# Mutating a nanobody against a Micrococcaceae nucleotidyltransferase domain

The nanobody in this example covered one face of a helix, a neighbouring strand and nearby loops on a nucleotidyltransferase domain-containing protein from Micrococcaceae. That surface mixed small hydrophobic residues and tyrosines with several acidic side chains and an arginine.

Target sequence: MIQAAKGTDLFIEFLSQRIGLWPLSPLQVTLFGSAARGDMGNRSDIDLLFIIPDGASDDLYERIADLAVEAYGLTGNDVRPMTYEAAEVHVAPIFDSITSEGIHVYGDEGWLRRRLAGKTAA

Starting nanobody: QVQLQESGGGLVQAGGSLRLSCAASGRTSIIYAMAWFRQTPGKEREFVAAIKTGTGTTLYADSVKGRLTISRGNAKNTVSLQMNVLKPDDTAVYYCAAEIMKPNPGYDYWGQGTQVTVSS

This is the structural model for those sequences.
Amino acid sequence: MIQAAKGTDLFIEFLSQRIGLWPLSPLQVTLFGSAARGDMGNRSDIDLLFIIPDGASDDLYERIADLAVEAYGLTGNDVRPMTYEAAEVHVAPIFDSITSEGIHVYGDEGWLRRRLAGKTAA
Amino acid sequence: QVQLQESGGGLVQAGGSLRLSCAASGRTSIIYAMAWFRQTPGKEREFVAAIKTGTGTTLYADSVKGRLTISRGNAKNTVSLQMNVLKPDDTAVYYCAAEIMKPNPGYDYWGQGTQVTVSS
């Protein structure tokens, strides 16, 4: 007897595989907010953090928007991308919750933590 | 930077209809949602309707449900507000606004506004 797979794990794999096909990669992508706490079935938005290279082209922003549309089609919940170019990342209260409760999706899992500790260049 | 330009305002008799349009230009790839607000003299700016530009998901103020409809326009990066069965109370300056993909929610860019006047 085979049980159904967990929806959160499958969603993370979907996001990671799609982002992995992009010609320019985000530095780190992290799921946070209510979706990270296991509240995926609500009509609330799914919060995704994207940390991206400085000077990112419009193509990368368009791919983020397209991913949000595709994820909406899959889940029925809107996806709210919250983007930071690397130089924009500073200590802020939102990052406390992301580092403690976020679920890694793509890229360098340690990038945000190292930046907030002062170990990466702006 | 995003620039917003409203059009379609004017004078109309009560019970009539108007269609407002807002076109976004500049760095439109960063836009997450577009919205309409309105303001009468002496009052605070009032939310009317919003649409997420990617998904088409809409939100309306209770005061306008059933009479005003926000939709994505025919041209890319354009939204429309169809206003039906207009009342004198709908007289206001209507502003287009855009929310971008940033950490803080809220509308970061605003148009100059277009006057709608509903005569009795």
């Amino acid at each position: 007897m085979i049980q159904a797979a967990k929806g959160t794990d499958l969603f993370i794999e979907f996001l990671s595989q799609r982002i992995g096909l992009w010609p320019l990669s985000p530095l780190q992508v992290t799921l946070f907010g209510s979706a990270a706490r296991g509240d995926m079935g609500n009509r609330s938005d799914i919060d995704l953090l994207f940390i991206i290279p400085d000077g990112a082209s419009d193509d990368l922003y368009e791919r983020i928007a397209d991913l949000a549309v595709e994820a909406y089609g899959l889940t029925g919940n809107d996806v709210r991308p919250m983007t930071y170019e690397a130089a924009e990342v500073h200590v802020a209260p939102i990052f406390d919750s992301i580092t403690s409760e976020g679920i890694h999706v793509y890229g360098d899992e340690g990038w945000l933590r190292r930046r907030l500790a002062g170990k990466t260049a702006a | 930077q995003v620039q917003l330009q409203e059009s379609g305002g004017g004078l109309v008799q009560a019970g009539g209809s108007l269609r407002l349009s807002c076109a976004a230009s500049g760095r439109t790839s960063i836009i997450y949602a577009m919205a309409w607000f309105r303001q009468t003299p002496g009052k605070e700016r009032e939310f009317v309707a919003a649409i997420k530009t990617g998904t088409g998901t809409t939100l309306y103020a209770d005061s306008v449900k059933g009479r005003l409809t926000i939709s994505r326009g025919n041209a890319k990066n354009t939204v429309s507000l169809q206003m039906n069965v207009l009342k004198p109370d709908d007289t206001a300056v209507y502003y287009c606004a855009a929310e971008i993909m940033k950490p803080n929610p809220g509308y970061d860019y605003w148009g100059q506004g277009t006057q709608v006047t509903v005569s009795s």

Residues are numbered sequentially along each chain, without an antibody numbering scheme. Each trial was compared with its parent, the best design up to that point. All structures and binding effects here were computed, and none is an experimental finding.

## Trial 1: K52->W

The CDR2 mutation K52->W was predicted to destabilize the complex greatly. The lysine had formed salt bridges with target D45 and D78, whereas the variant could not be placed reliably. Tryptophan is bulky and neutral, probably a poor match for two carboxylates, and K52 stayed.

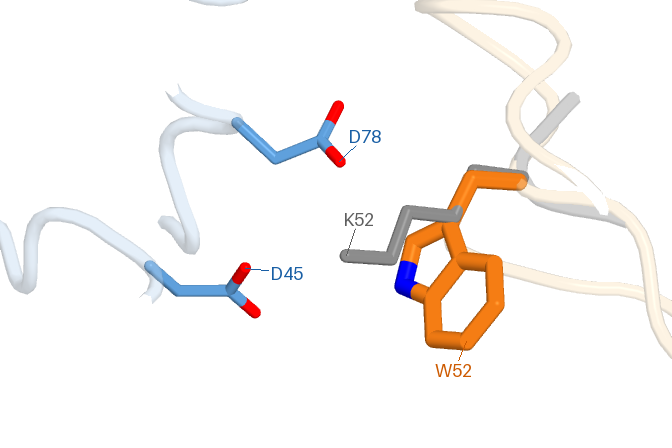
K52->W laid onto the parent's pose, with the old side chain gray, the new one orange, and target D45 and D78 blue. Each close-up shows one of several predicted models, with close polar atoms joined by dashes; the text goes by what most predictions agree on, which may be fewer bonds.

## Trial 2: R27->L and I30->Y

With R27->L and I30->Y together in CDR1, the modelled interaction became much weaker. Binder R27 had paired with target D58 and hydrogen-bonded to the backbone of target A56, and both original residues had rested against target Y61. Leucine cannot make those polar bonds, but with two mutations and no dependable structure, neither could be blamed alone. Both were dropped.

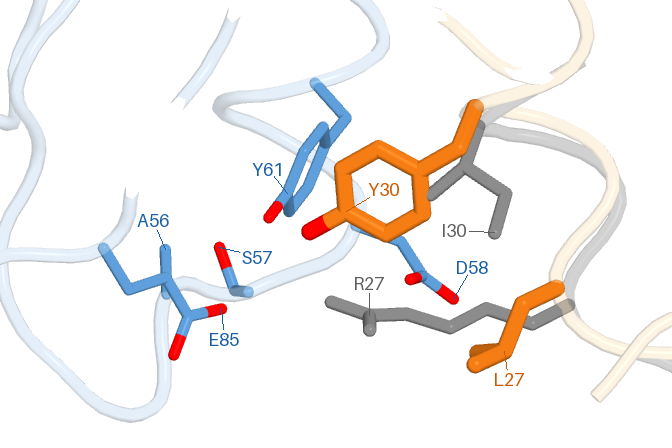
R27->L and I30->Y overlaid on the parent's pose, near target A56, D58 and Y61.

## Trial 3: T55->K

T55->K in CDR2 was expected to hurt severely and was discarded. The threonine had fitted against target V69 and Y72 while hydrogen-bonding to target D78. The variant's position was uncertain, but a long, flexible lysine probably could not copy that compact combination of methyl and hydroxyl groups.

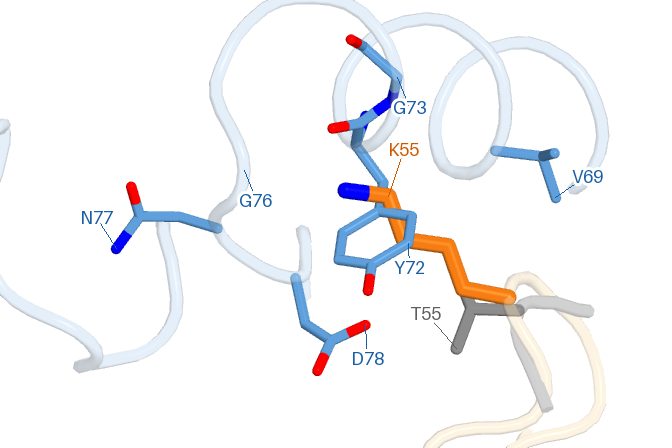
T55->K overlaid on the parent's pose, near target V69, Y72 and D78.

## Trial 4: K102->L

In CDR3, K102->L sharply weakened the modelled interaction, so the lysine remained. It had hydrogen-bonded to target R80 through backbone atoms, a bond leucine could in principle keep. No trustworthy pose emerged, and the contacts did not explain the loss.

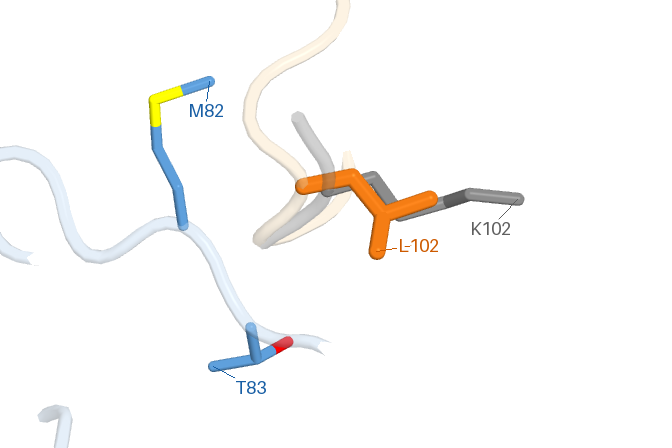
K102->L overlaid on the parent's pose, beside target M82 and T83.

## Trial 5: K52->F

A large destabilization was predicted for K52->F, and the parent stood. The variant had no settled placement, and phenylalanine cannot form lysine's salt bridges to target D45 and D78. Together with the tryptophan result, this suggested that the site preferred a slender, positive side chain.

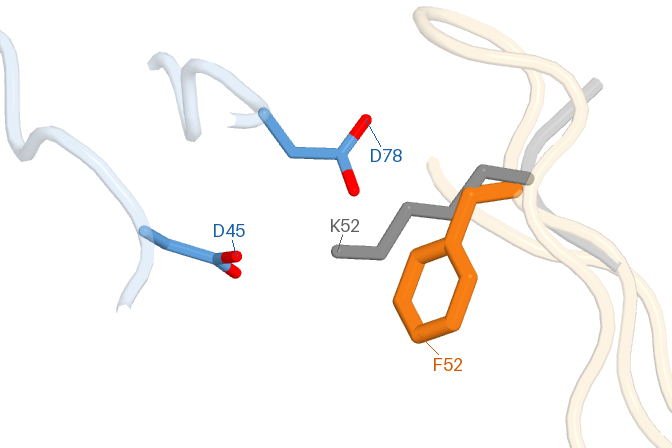
K52->F overlaid on the parent's pose, beside target D45 and D78.

## Trial 6: K52->H and M101->W

Combining K52->H in CDR2 with M101->W in CDR3 was expected to hurt badly. Histidine is short and mostly neutral, an unlikely substitute for lysine beside target D45 and D78. Tryptophan may also have crowded the place where methionine had met target A65 and P81. The complex could not be modelled with confidence, the two effects could not be separated, and neither mutation was kept.

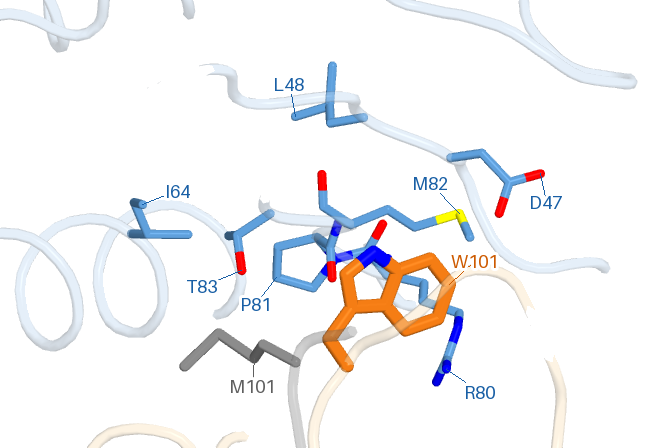
M101->W overlaid on the parent's pose, near target I64, R80, P81 and T83.

## Trial 7: L59->T and I100->L

L59->T in CDR2 and I100->L in CDR3 were together predicted to stabilize the complex. Binder I100 had only grazed target R80, and neither new residue touched the target consistently. Elsewhere, binder T57 gained packing against target D78, binder M101 reached target Y61, and binder K102 traded its backbone bond with target R80 for a hydrogen bond to Y61. The benefit may therefore have come from a shift in the loops, though neither mutation was tested alone. Both entered the parent.

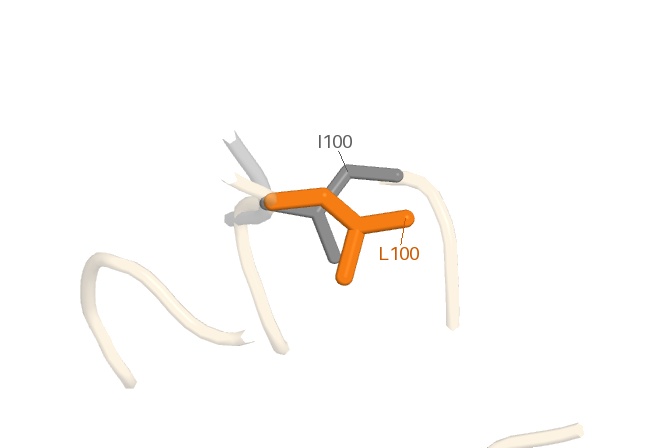
I100->L, with no target residue close enough to be drawn.

## Trial 8: S29->Y and P103->S

S29->Y in CDR1 and P103->S in CDR3 left the modelled interaction about as strong as before. Tyrosine kept serine's contacts with target D58 and E62 and added target Y61. At binder position 103, serine gave up proline's packing against target Y84. Binder R27 also lost contact with target A56 and Y61, while binder P105 met target R80. Gains and losses may have cancelled, and the parent was retained.

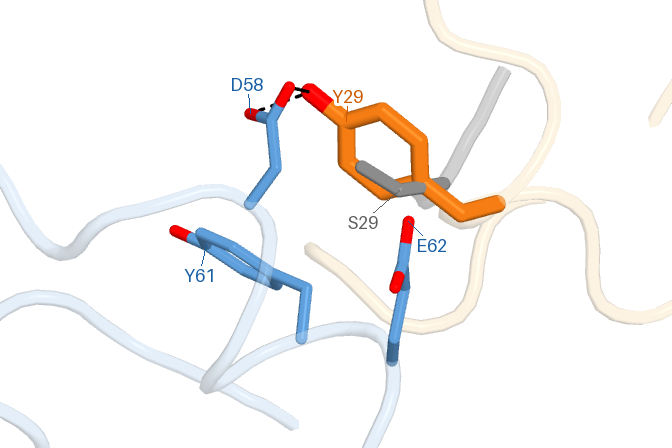
S29->Y with target D58, Y61 and E62.

## Trial 9: R27->Y

The modelled interaction became far weaker with R27->Y, which was set aside. Arginine had linked CDR1 to target A56, D58 and Y61. No convincing arrangement was found for the variant, but losing the charge that paired with D58 was a plausible cause.

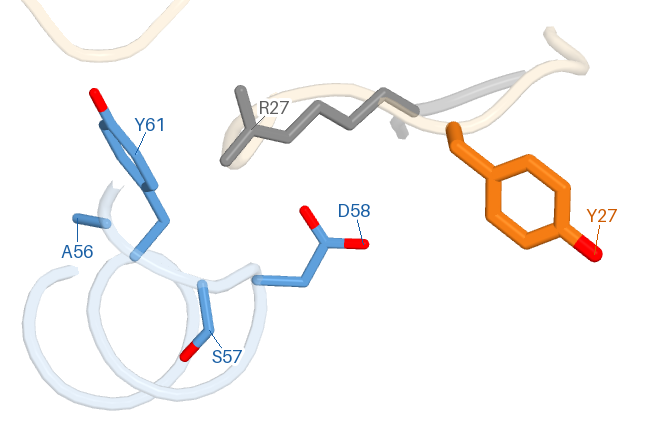
R27->Y overlaid on the parent's pose, near target A56, D58 and Y61.

## Trial 10: G54->A

G54->A in CDR2 was expected to help and was carried forward. Glycine had brushed target V69, and alanine lightly touched target A65 as well, although binder R27 lost its packing against target Y61. The added methyl group may have filled a small gap beside the hydrophobic helix face or steadied the loop.

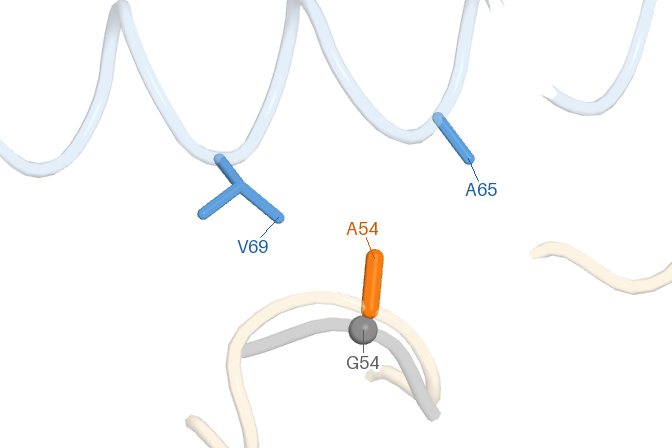
G54->A with target A65 and V69.

## Trial 11: P105->G

P105->G in CDR3 strengthened the modelled interaction and joined the parent. Neither residue made lasting contact with the target. However, binder M101 gained a backbone hydrogen bond to target R80, and binder K102 settled against target E88. Removing proline's rigid ring perhaps let the rest of the loop fit better.

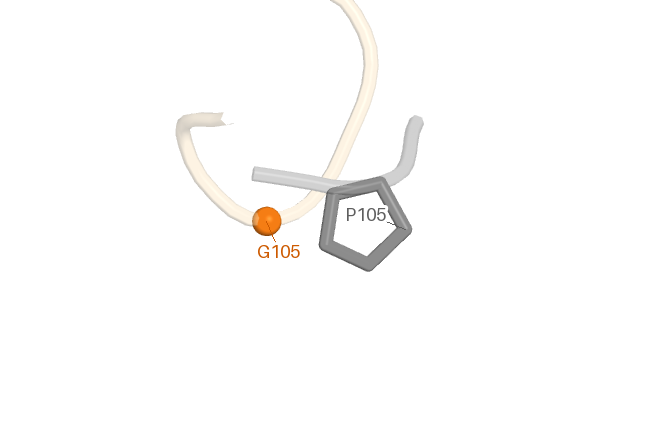
P105->G, with no target residue near enough to be shown.

## Trial 12: R27->P

R27->P was predicted to destabilize the complex strongly and was rejected. Proline made no persistent contact, so arginine's links to target A56, D58 and Y61 disappeared. CDR3 contacts changed too: binder K102 left target E88 for Y61 and E85, and binder M101 lost its bond to target R80. As with leucine and tyrosine, CDR1 had apparently lost a charged anchor.

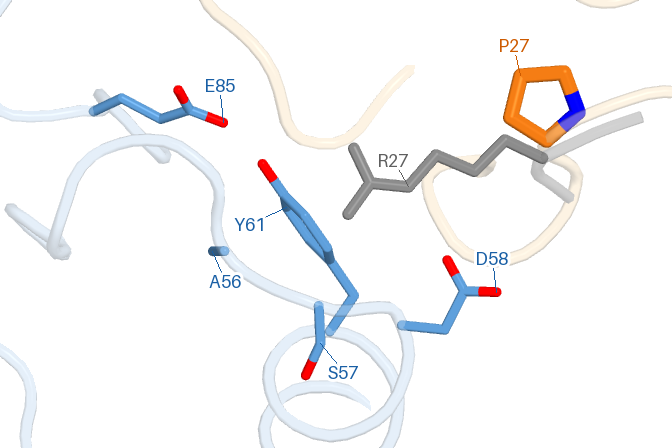
R27->P with target A56, D58, Y61 and E85.

## Trial 13: E99->F

In CDR3, E99->F was expected to hurt greatly. The glutamate had formed a salt bridge with target R80, and the variant had no well-defined binding position. An aromatic ring can stack against arginine, but that seemed no substitute for an opposite charge, so E99 was kept.

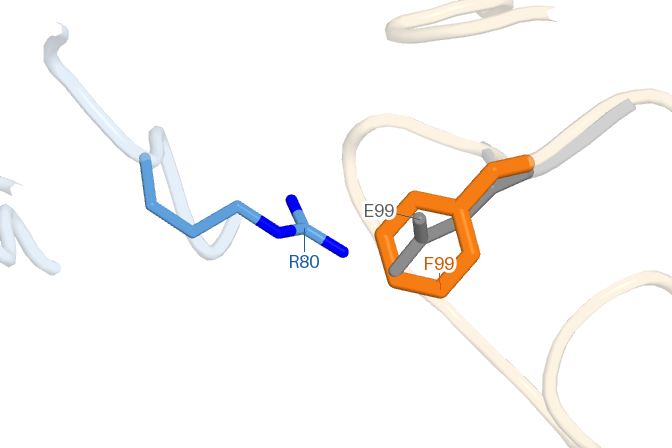
E99->F overlaid on the parent's pose, beside target R80.

## Trial 14: I30->R

The CDR1 mutation I30->R made the modelled interaction stronger and gave the new parent. Arginine preserved isoleucine's packing against target Y61 and added a salt bridge to target E85, as suits a hydrocarbon stem with a charged tip. Binder R27 meanwhile lost its bonds to target A56 and D58, suggesting that the new arginine had taken over the anchoring of CDR1.

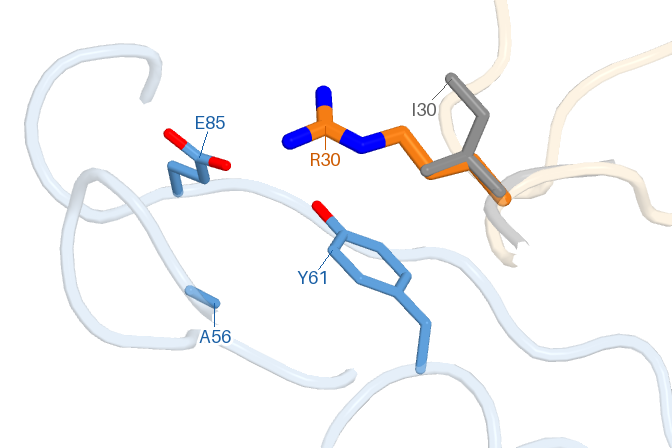
I30->R with target A56, Y61 and E85.

## Trial 15: T55->K

Tried on the updated parent, T55->K was again predicted to be strongly destabilizing. This time lysine formed a salt bridge with target D78 and still touched target Y72, but lost threonine's contact with target V69. Binder K52 lost its bridge to target D45, and binder T57 its packing against Y72. The two lysines may have competed for one acidic patch, so that adding a salt bridge disrupted a better network. Threonine stayed.

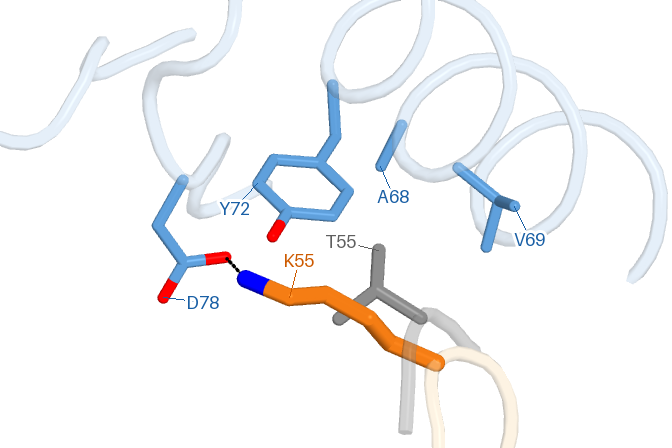
T55->K with target A68, V69, Y72 and D78.

## Trial 16: S29->L

S29->L in CDR1 weakened the modelled interaction and was not adopted. Leucine lay against target D58 and E62 but lacked serine's hydrogen bond to D58. Contacts shifted elsewhere too, with binder M101 reaching target Y61 and binder K102 losing contacts with target T83 and E88. Tyrosine had kept the D58 bond in a neutral double mutant, so the missing hydroxyl was a likelier cause than size.

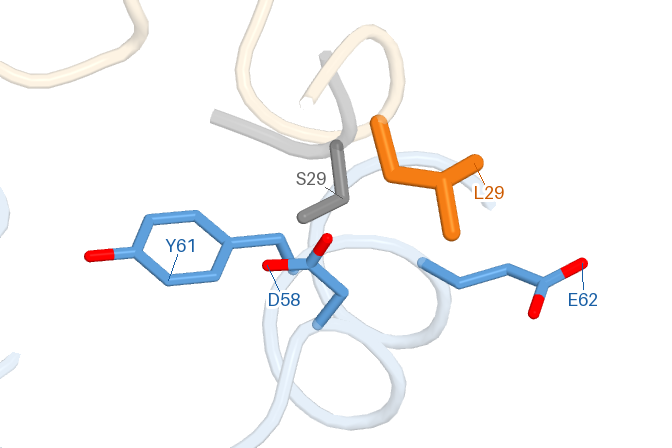
S29->L with target D58, Y61 and E62.

## The resulting design

The best design came from trial 14 and carried I30->R, G54->A, L59->T, I100->L and P105->G. Its interface was modelled with confidence, and its predicted interaction was far stronger than that of the starting nanobody.

Final nanobody: QVQLQESGGGLVQAGGSLRLSCAASGRTSRIYAMAWFRQTPGKEREFVAAIKTATGTTTYADSVKGRLTISRGNAKNTVSLQMNVLKPDDTAVYYCAAELMKPNGGYDYWGQGTQVTVSS

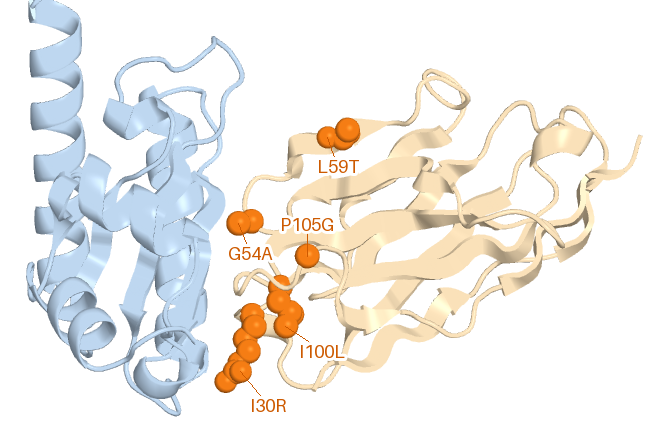
The final complex, with the target pale blue, the binder pale orange and the side chains that differ from the start as orange spheres.

## What this target wants from a binder

The predictions favored well-placed complementary charges: binder K52 against target D45 and D78, binder E99 against target R80, and a CDR1 arginine, finally R30 against target Y61 and E85. They also preferred lysine to leucine at binder position 102, which ended beside target E88.

Around these charges, they favored compact residues. Binder A54 sat against target A65, the hydroxyl-bearing T55 and T57 bonded to target D78, and binder S29 bonded to target D58. Binder Y32, M101 and P103 supplied aromatic and nonpolar packing along the target strand, and loop mutations away from direct contact were also expected to help.

The models argued against aromatic residues at binder positions 52 and 99, lysine at 55, losing the hydroxyl at 29, and removing R27 while it was the only arginine anchoring CDR1.